# An antibody Fv against a streptococcal TlpA family protein disulfide reductase

Target sequence: MLTSNEGAQVQLSDYKFRPKVVVFWASWCPDCQKELPIIQRLYDKYQDKVDFFMVDIVDGERETLETSHQFLRNQGFTFPVYIDQDLQAFKFFDVKAIPTIFIVDKDGIVKQIYVEQGSEEILSKDLKQLIND

Starting Fv: VH: EVQLQESGPSLVKPSQTLSLTCSVTGDSITRGMWSWIRKFPGNKLEYMGYINGDGNTYYHPSLKSRISITRDTSKNQHYLQLSSVTTEDTATYYCANLRQHYWGEGTLVTVSA VL: DIVLTQSPATLSVTPGDSVSLSCRASQSVKDELHWYQQKSHESPRLLIKYADILASGIPSRFSGSGSGTDFTLSINSVETEDFGMYFCQQPKAQPVTFGGGTKLEIK

Modelled complex:
């Protein structure tokens, strides 16, 4: 269960017919700051064929809605951002570090996991392969 | 569905200011980049500039002295003003989000005495 | 400014023909080259993004190829609704620029 920036509740299981990219991040994270521009380019290329879930780890201390919104506005990102309520998705995906990127096929099967690493070339290859499946 | 619609006068006299409105539905102008493009007779397209979601602007250098792009986030609208127009500014004006590839329907503005 | 040069300026064909349209950039735009179709009295319609990615809702008879400075839009078996103007566009460097267009017309 995720909450969009507009407050709508969404479930990943509702997105059954397309490959998915799920990214766990926070605005204060230096590795996230390097990775998010790469994800934005992938979003620009594949948004009409791949669902993107940019999950912001908002703990109310180091990452707040205000710090997140400020960061997103300053960066000019357009990918959809979601809030992980009570860290349910974080725990469900067993995330240990950020950024963590899950490449998920149309049937909901995780095909690749990238922790703190993910070049545009590697991620593009994964997405192209899944789109063609 | 995101939709963009241009509105404003279709006829402007030389030396006046051309003013157009872009109304956006289905997405918020507080995100992304919102552009103006014009198409001259003869099918030449010219990029004019943008306003992005945080209100920062870019203007094509050839227009910088005459162009202003502003917005009203409460109305979800952005605006083009082009001052000191001449007949060479006669064109179809489009608002667009080129990053997500949304275009308005376009509005023909004729500059004529 | 990055200049986009499209050729030919006009291409006269019969429905069913296959055609290729060229766009050449004055400096590398890598894969950042988009193709639009514009019919009379309509706004531009995205066909191909990032050189070779088919836009949503566009028939598979359209395809794109190229990188760097040389790009091609291909239409396999032209249909009557395909006649109109085709523009390439680069967003890599400001200002954004467009090609001069190729008119696809019935022979």
């Amino acid at each position: 269960m995720l909450t969009s920036n507009e407050g709508a509740q969404v479930q990943l299981s509702d997105y059954k017919f397309r490959p998915k990219v799920v990214v766990f991040w926070a605005s204060w994270c230096p590795d996230c700051q390097k990775e998010l521009p790469i994800i934005q380019r992938l979003y620009d290329k594949y948004q009409d064929k791949v669902d993107f879930f940019m999950v912001d780890i908002v703990d109310g201390e180091r990452e707040t809605l205000e710090t997140s919104h400020q960061f997103l506005r300053n960066q000019g990102f357009t990918f959809p951002v979601y809030i992980d309520q009570d860290l349910q998705a974080f725990k469900f995906f067993d995330v240990k570090a950020i950024p963590t990127i899950f490449i998920v096929d149309k049937d909901g099967i995780v095909k690749q996991i990238y922790v703190e690493q993910g070049s545009e070339e590697i991620l593009s290859k994964d997405l192209k392969q899944l789109i063609n499946d | 569905e995101v939709q963009l619609q241009e509105s404003g006068p279709s006829l402007v006299k030389p030396s006046q200011t051309l003013s157009l409105t872009c109304s956006v539905t289905g997405d918020s102008i507080t995100r992304g980049m919102w552009s103006w493009i014009r198409k001259f007779p003869g099918n030449k397209l010219e990029y004019m500039g943008y306003i992005n979601g945080d209100g920062n602007t870019y203007y094509h250098p050839s227009l910088k002295s005459r162009i202003s792009i502003t917005r009203d986030t409460s109305k979800n609208q952005h605006y083009l003003q082009l001052s000191s127009v001449t007949t060479e500014d006669t064109a179809t004006y489009y608002c667009a989000n080129l990053r997500q590839h949304y275009w308005g329907e376009g509005t023909l503005v004729t500059v004529s005495a | 400014d990055i200049v986009l040069t499209q050729s030919p300026a006009t291409l006269s064909v019969t429905p069913g023909d296959s055609v290729s349209l060229s766009c050449r950039a004055s400096q590398s735009v890598k894969d950042e080259l988009h193709w639009y179709q514009q019919k009379s009295h309509e706004s531009p319609r995205l066909l191909i993004k990032y050189a070779d990615i088919l836009a949503s809702g566009i028939p598979s008879r359209f395809s794109g190829s190229g990188s760097g400075t040389d790009f091609t839009l291909s239409i396999n078996s032209v249909e009557t609704e395909d006649f109109g103007m085709y523009f390439c566009q680069q967003p890599k460097a400001q200002p954004v620029t467009f090609g001069g267009g190729t008119k696809l017309e019935i022979k």

The site combines a helical stretch of the target, around R41, D44 and K45, with nearby loop residues such as D48 and G76. In the starting design, VL D31 forms salt bridges with target R41 and K45, VL E32 with R41, and VL K49 with D48. VL CDR-L2 lies against target D44, K45, Y46 and D48, while VH R99 hydrogen-bonds to the backbone of target G76.

All structures and outcomes here come from computation rather than experiment. Numbering is sequential along each chain. Each variant is built on and compared with the baseline, the best design up to that point.

## CDR-L1, CDR-L2 and their heavy-chain companions

Against the target, the VL Y50R+I53V variant is predicted to perform worse than the baseline. In CDR-L2, Y50 rests on target D44 and K45, and I53 on K45 and Y46. The variant has no reliable pose, so its contacts are unknown. Putting a positive charge beside K45 and shortening a hydrophobic side chain could each be costly.

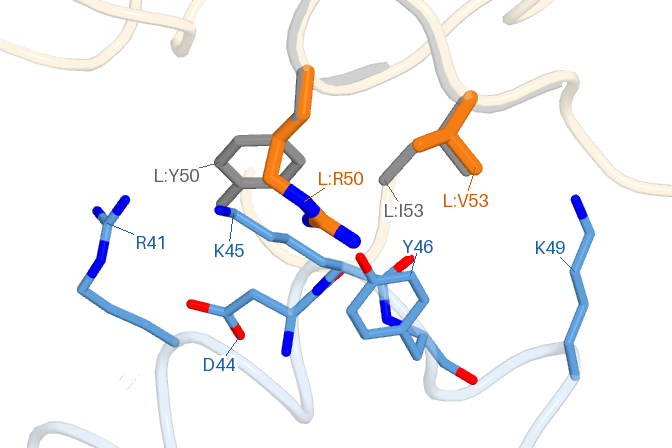
VL Y50R+I53V is overlaid on the baseline pose near target D44, K45 and Y46, with old side chains gray, new ones orange and target residues blue. Throughout, dashed lines are the polar contacts of just the one model drawn; the description keeps to bonds found in a majority of the models.

With VH R99F + VL Y50E, predicted binding weakens. R99, in CDR-H3, hydrogen-bonds to the backbone of target G76, which a phenylalanine side chain cannot do. Glutamate at VL 50 would replace a ring with a negative charge beside target D44. The complex cannot be modelled with confidence, and either mutation could be responsible.

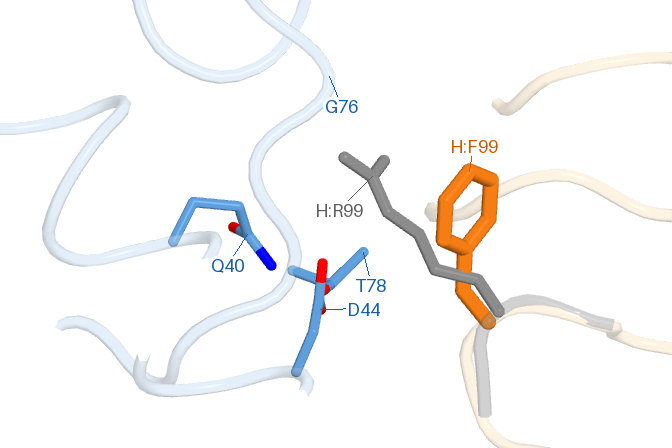
VH R99F is overlaid on the baseline pose beside target Q40, D44, G76 and T78.

The mutation VL E32Y loosens the Fv's computed hold on the target. E32, in CDR-L1, forms a salt bridge with target R41, and the tyrosine variant finds no dependable placement. Since this is the only mutation, losing the charge pair is a likely cause, though the added bulk may also matter.

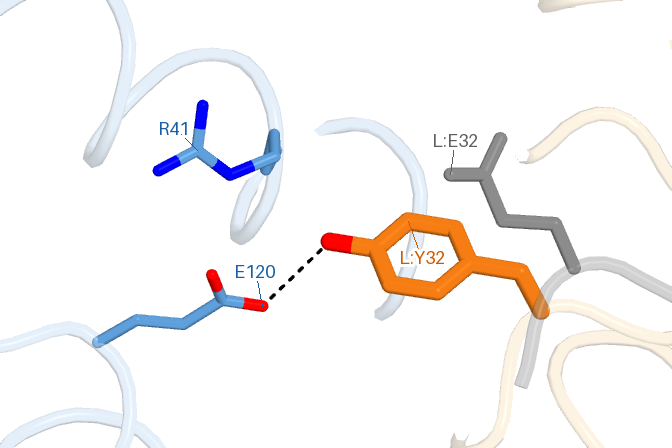
VL E32Y is shown with target R41 and E120.

With VL E32W+L54I, the complex is predicted to form less readily. Tryptophan also removes the charge facing target R41, while L54 in CDR-L2 only grazes target D48 and K49. The pose is again uncertain. The result fits an aromatic ring being a poor substitute for the acid, although L54I may contribute.

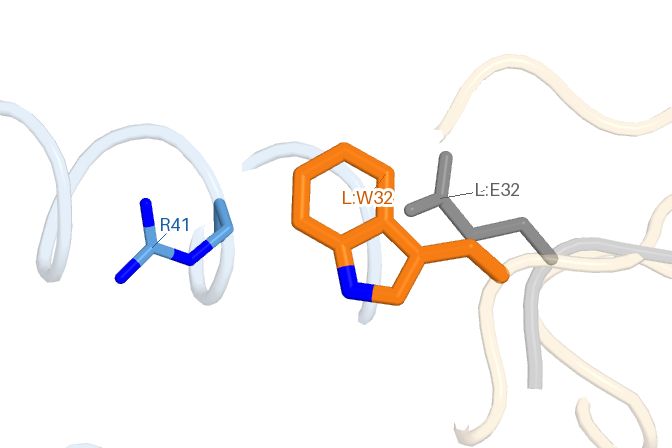
VL E32W is shown with target R41.

The VL Y50H variant is expected to bind the target worse. Histidine keeps a ring where tyrosine lies on target D44 and K45, yet no convincing pose emerges. Arginine, glutamate and histidine have all appeared here in poorer variants, which suggests that the position benefits from tyrosine's larger, neutral ring.

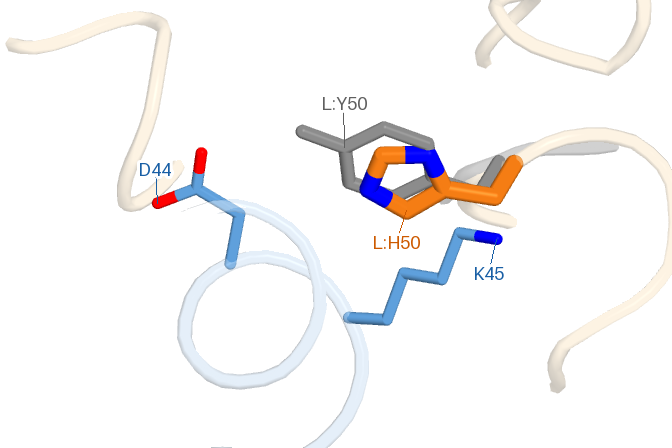
VL Y50H is shown with target D44 and K45.

In the model, VH Q100L + VL D31Q falls short of the baseline. Q100, in CDR-H3, only brushes target Y43 and Q47, whereas D31 in CDR-L1 pairs with R41 and K45. Glutamine stays polar but cannot form salt bridges. That is a plausible cost, but with paired mutations and an unresolved pose it remains an inference.

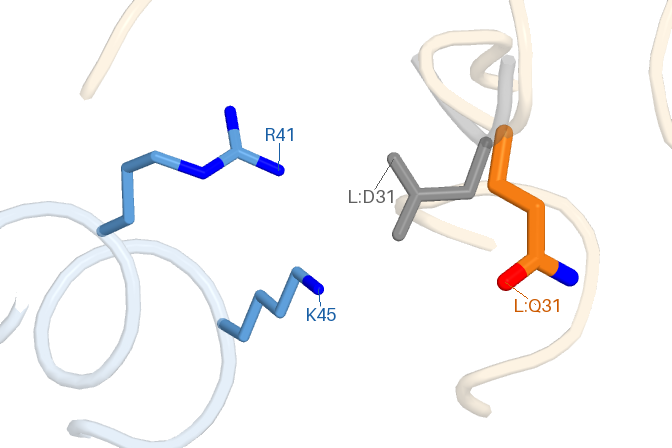
VL D31Q is overlaid on the baseline pose beside target R41 and K45.

With VH G32E + VL D31L, modelled binding declines. Leucine removes the same acid from between target R41 and K45. In CDR-H1, glutamate adds bulk and charge where glycine has only a glancing contact with target T78. No trustworthy pose results. Both replacements of D31 are consistent with a preference for negative charge, though neither is tested alone.

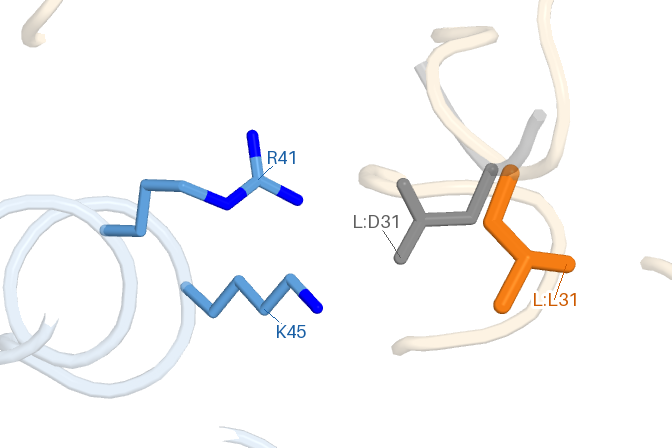
VL D31L is overlaid on the baseline pose beside target R41 and K45.

## CDR-H1, CDR-H2 and the edges of the interface

The effect of VH D54G + VL P91G is a looser predicted grip. D54, in CDR-H2, sits at the fringe of target R73 and N74, and P91 in CDR-L3 has no lasting target contact. The variant cannot be placed reliably, and the old contacts do not explain the result. Glycine can make either loop more flexible.

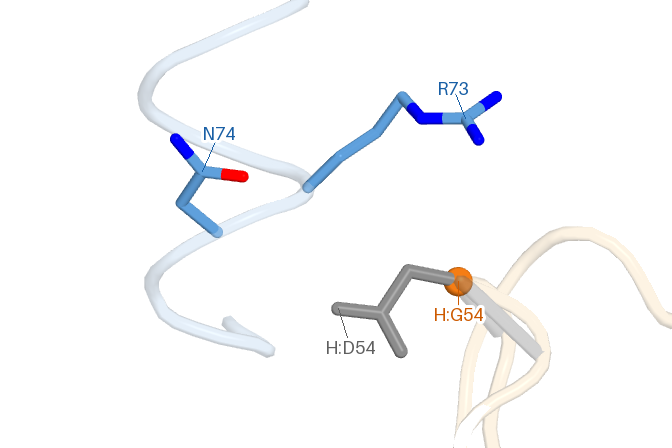
VH D54G is overlaid on the baseline pose beside target R73 and N74.

With VH T30L, the complex is predicted to form more readily. Threonine at this CDR-H1 position makes no steady contact, but leucine packs against target R73, whose long side chain offers a hydrocarbon surface below its charged tip. Neighbouring VH R31 also gains hydrogen bonds to the backbone of target F77 and F79, so the benefit may partly reflect how the loop settles. T30L joins the baseline.

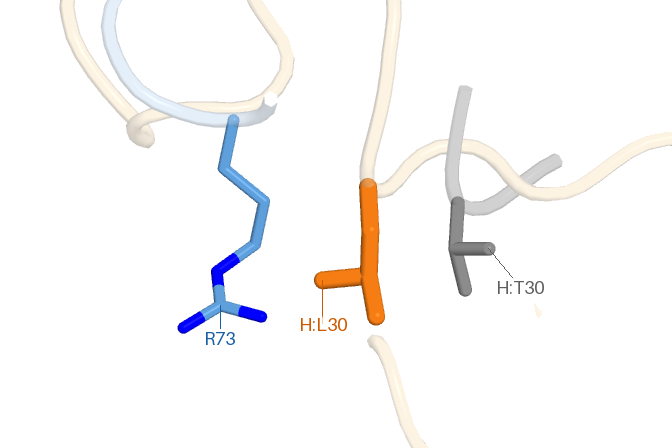
VH T30L is shown with target R73.

The VH D54G variant is computed to bind the target better. In the current baseline, aspartate packs on target N74. With glycine, the backbone of CDR-H2 hydrogen-bonds directly to the backbone of target R73, probably because removing the side chain allows a closer approach. The pose shifts, and VH R31 loses its bonds to F77 and F79. D54G is kept. Its earlier pairing with VL P91G also lacked VH T30L, so that loss cannot be pinned on P91G alone.

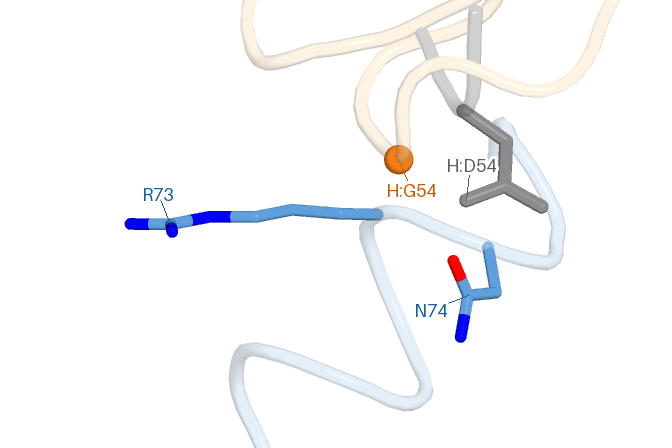
VH D54G is shown with target R73 and N74.

Against the target, VL S56Q+Q94L is predicted to outperform the baseline. By this stage S56 in CDR-L2 only skims target D48, and the longer glutamine packs against it. Position 94, in CDR-L3, makes no steady contact as either glutamine or leucine. The added reach at 56 is the visible explanation, but the effects are not separated, and both mutations carry forward.

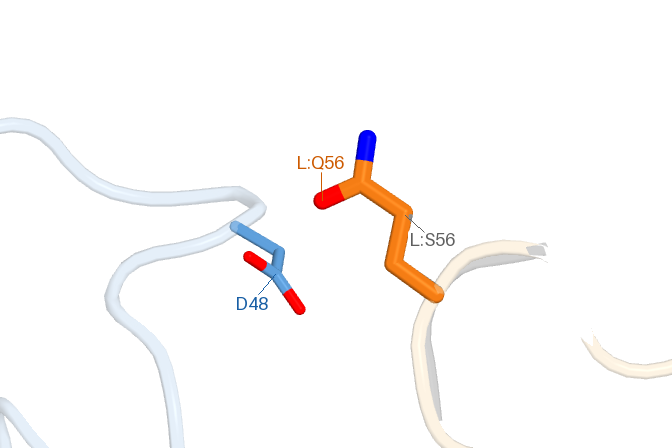
VL S56Q is shown with target D48.

With VH G54R+N56R, predicted binding weakens sharply. G54 makes the backbone hydrogen bond to target R73, and N56, also in CDR-H2, hydrogen-bonds to target N74. The variant has no credible pose. Long, positive side chains probably crowd this close approach and may be repelled by R73. The baseline stays as it is.

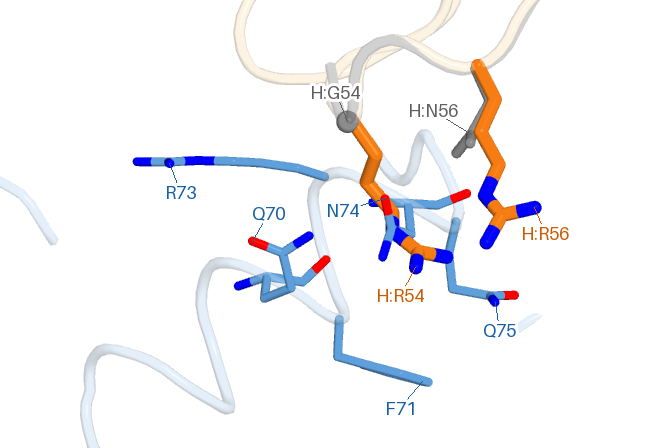
VH G54R+N56R is overlaid on the baseline pose beside target Q70, F71, R73, N74 and Q75.

The pair VH M33F + VL K30S tightens the modelled hold on the target. M33, in CDR-H1, hardly reaches target G76, whereas phenylalanine packs on both Q75 and G76. A flat ring may suit the backbone that glycine leaves exposed. VL position 30, in CDR-L1, has no steady contact before or after, though an indirect effect is possible. Both mutations enter the baseline.

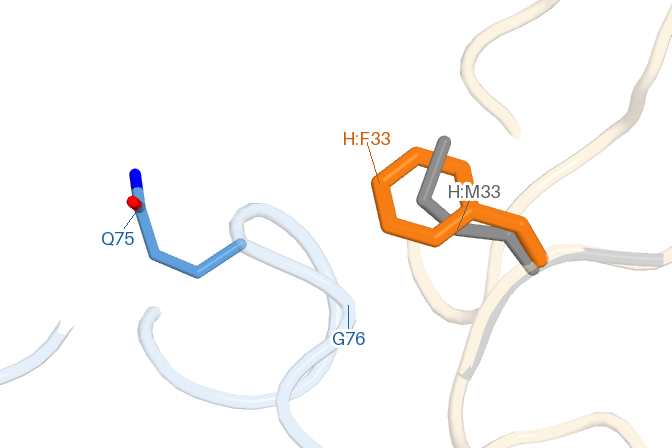
VH M33F is shown with target Q75 and G76.

With VH N52I, the complex is expected to form less readily. N52, in CDR-H2, hydrogen-bonds to the backbone of target N74, while isoleucine only packs against that residue. VH N56 also loses its bond to N74, and VH F33 its contact with Q75. VH R31 trades its bond to the target T78 backbone for bonds to F77 and F79 and packing on L72. These gains apparently do not offset the disrupted polar contacts around N74, and N52 is retained.

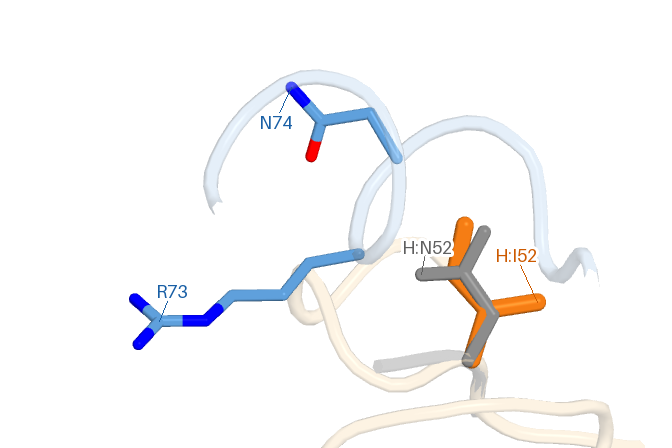
VH N52I is shown with target R73 and N74.

## The resulting Fv

The best design overall carries VH T30L+M33F+D54G and VL K30S+S56Q+Q94L. It is predicted to bind far better than the starting Fv, and its interface is modelled with confidence.

Final Fv: VH: EVQLQESGPSLVKPSQTLSLTCSVTGDSILRGFWSWIRKFPGNKLEYMGYINGGGNTYYHPSLKSRISITRDTSKNQHYLQLSSVTTEDTATYYCANLRQHYWGEGTLVTVSA VL: DIVLTQSPATLSVTPGDSVSLSCRASQSVSDELHWYQQKSHESPRLLIKYADILAQGIPSRFSGSGSGTDFTLSINSVETEDFGMYFCQQPKALPVTFGGGTKLEIK

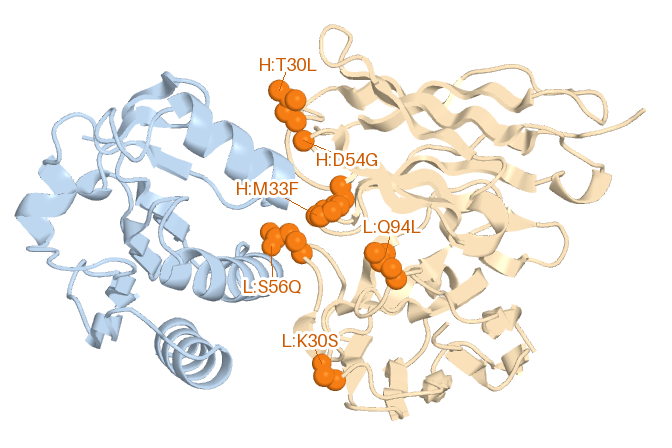
The final complex is shown with the target pale blue, the Fv pale orange and side chains that differ from the start as orange spheres.

## What the target wants from a binder

Along target R73 to T78, the predictions favor close packing combined with hydrogen bonds to the backbone. That means leucine at VH 30 against R73, glycine at VH 54 for a close approach, and asparagines at VH 52 and 56 bonding to N74. The best design also has an aromatic ring at VH 33 over Q75 and G76, with VH R31 and Q100 on T78. VH R99 links the two parts of the site, bonding to the G76 backbone and forming a salt bridge with D44.

Around target D44 to D48, the predictions favor tyrosine at VL 50 and complementary charges, with VL D31 facing K45 and VL K49 facing D48. VL I53 and Q56 add packing. VL E32 is also worth keeping, although its salt bridge with R41 is absent from the final model. VL D31 ends up near the like charge of target E120, so extra acids there call for caution.

The predictions argue against neutralizing the CDR-L1 acids, replacing VL Y50, crowding VH 54 and 56 with arginines, or trading the hydrogen bond of VH N52 for hydrophobic contact.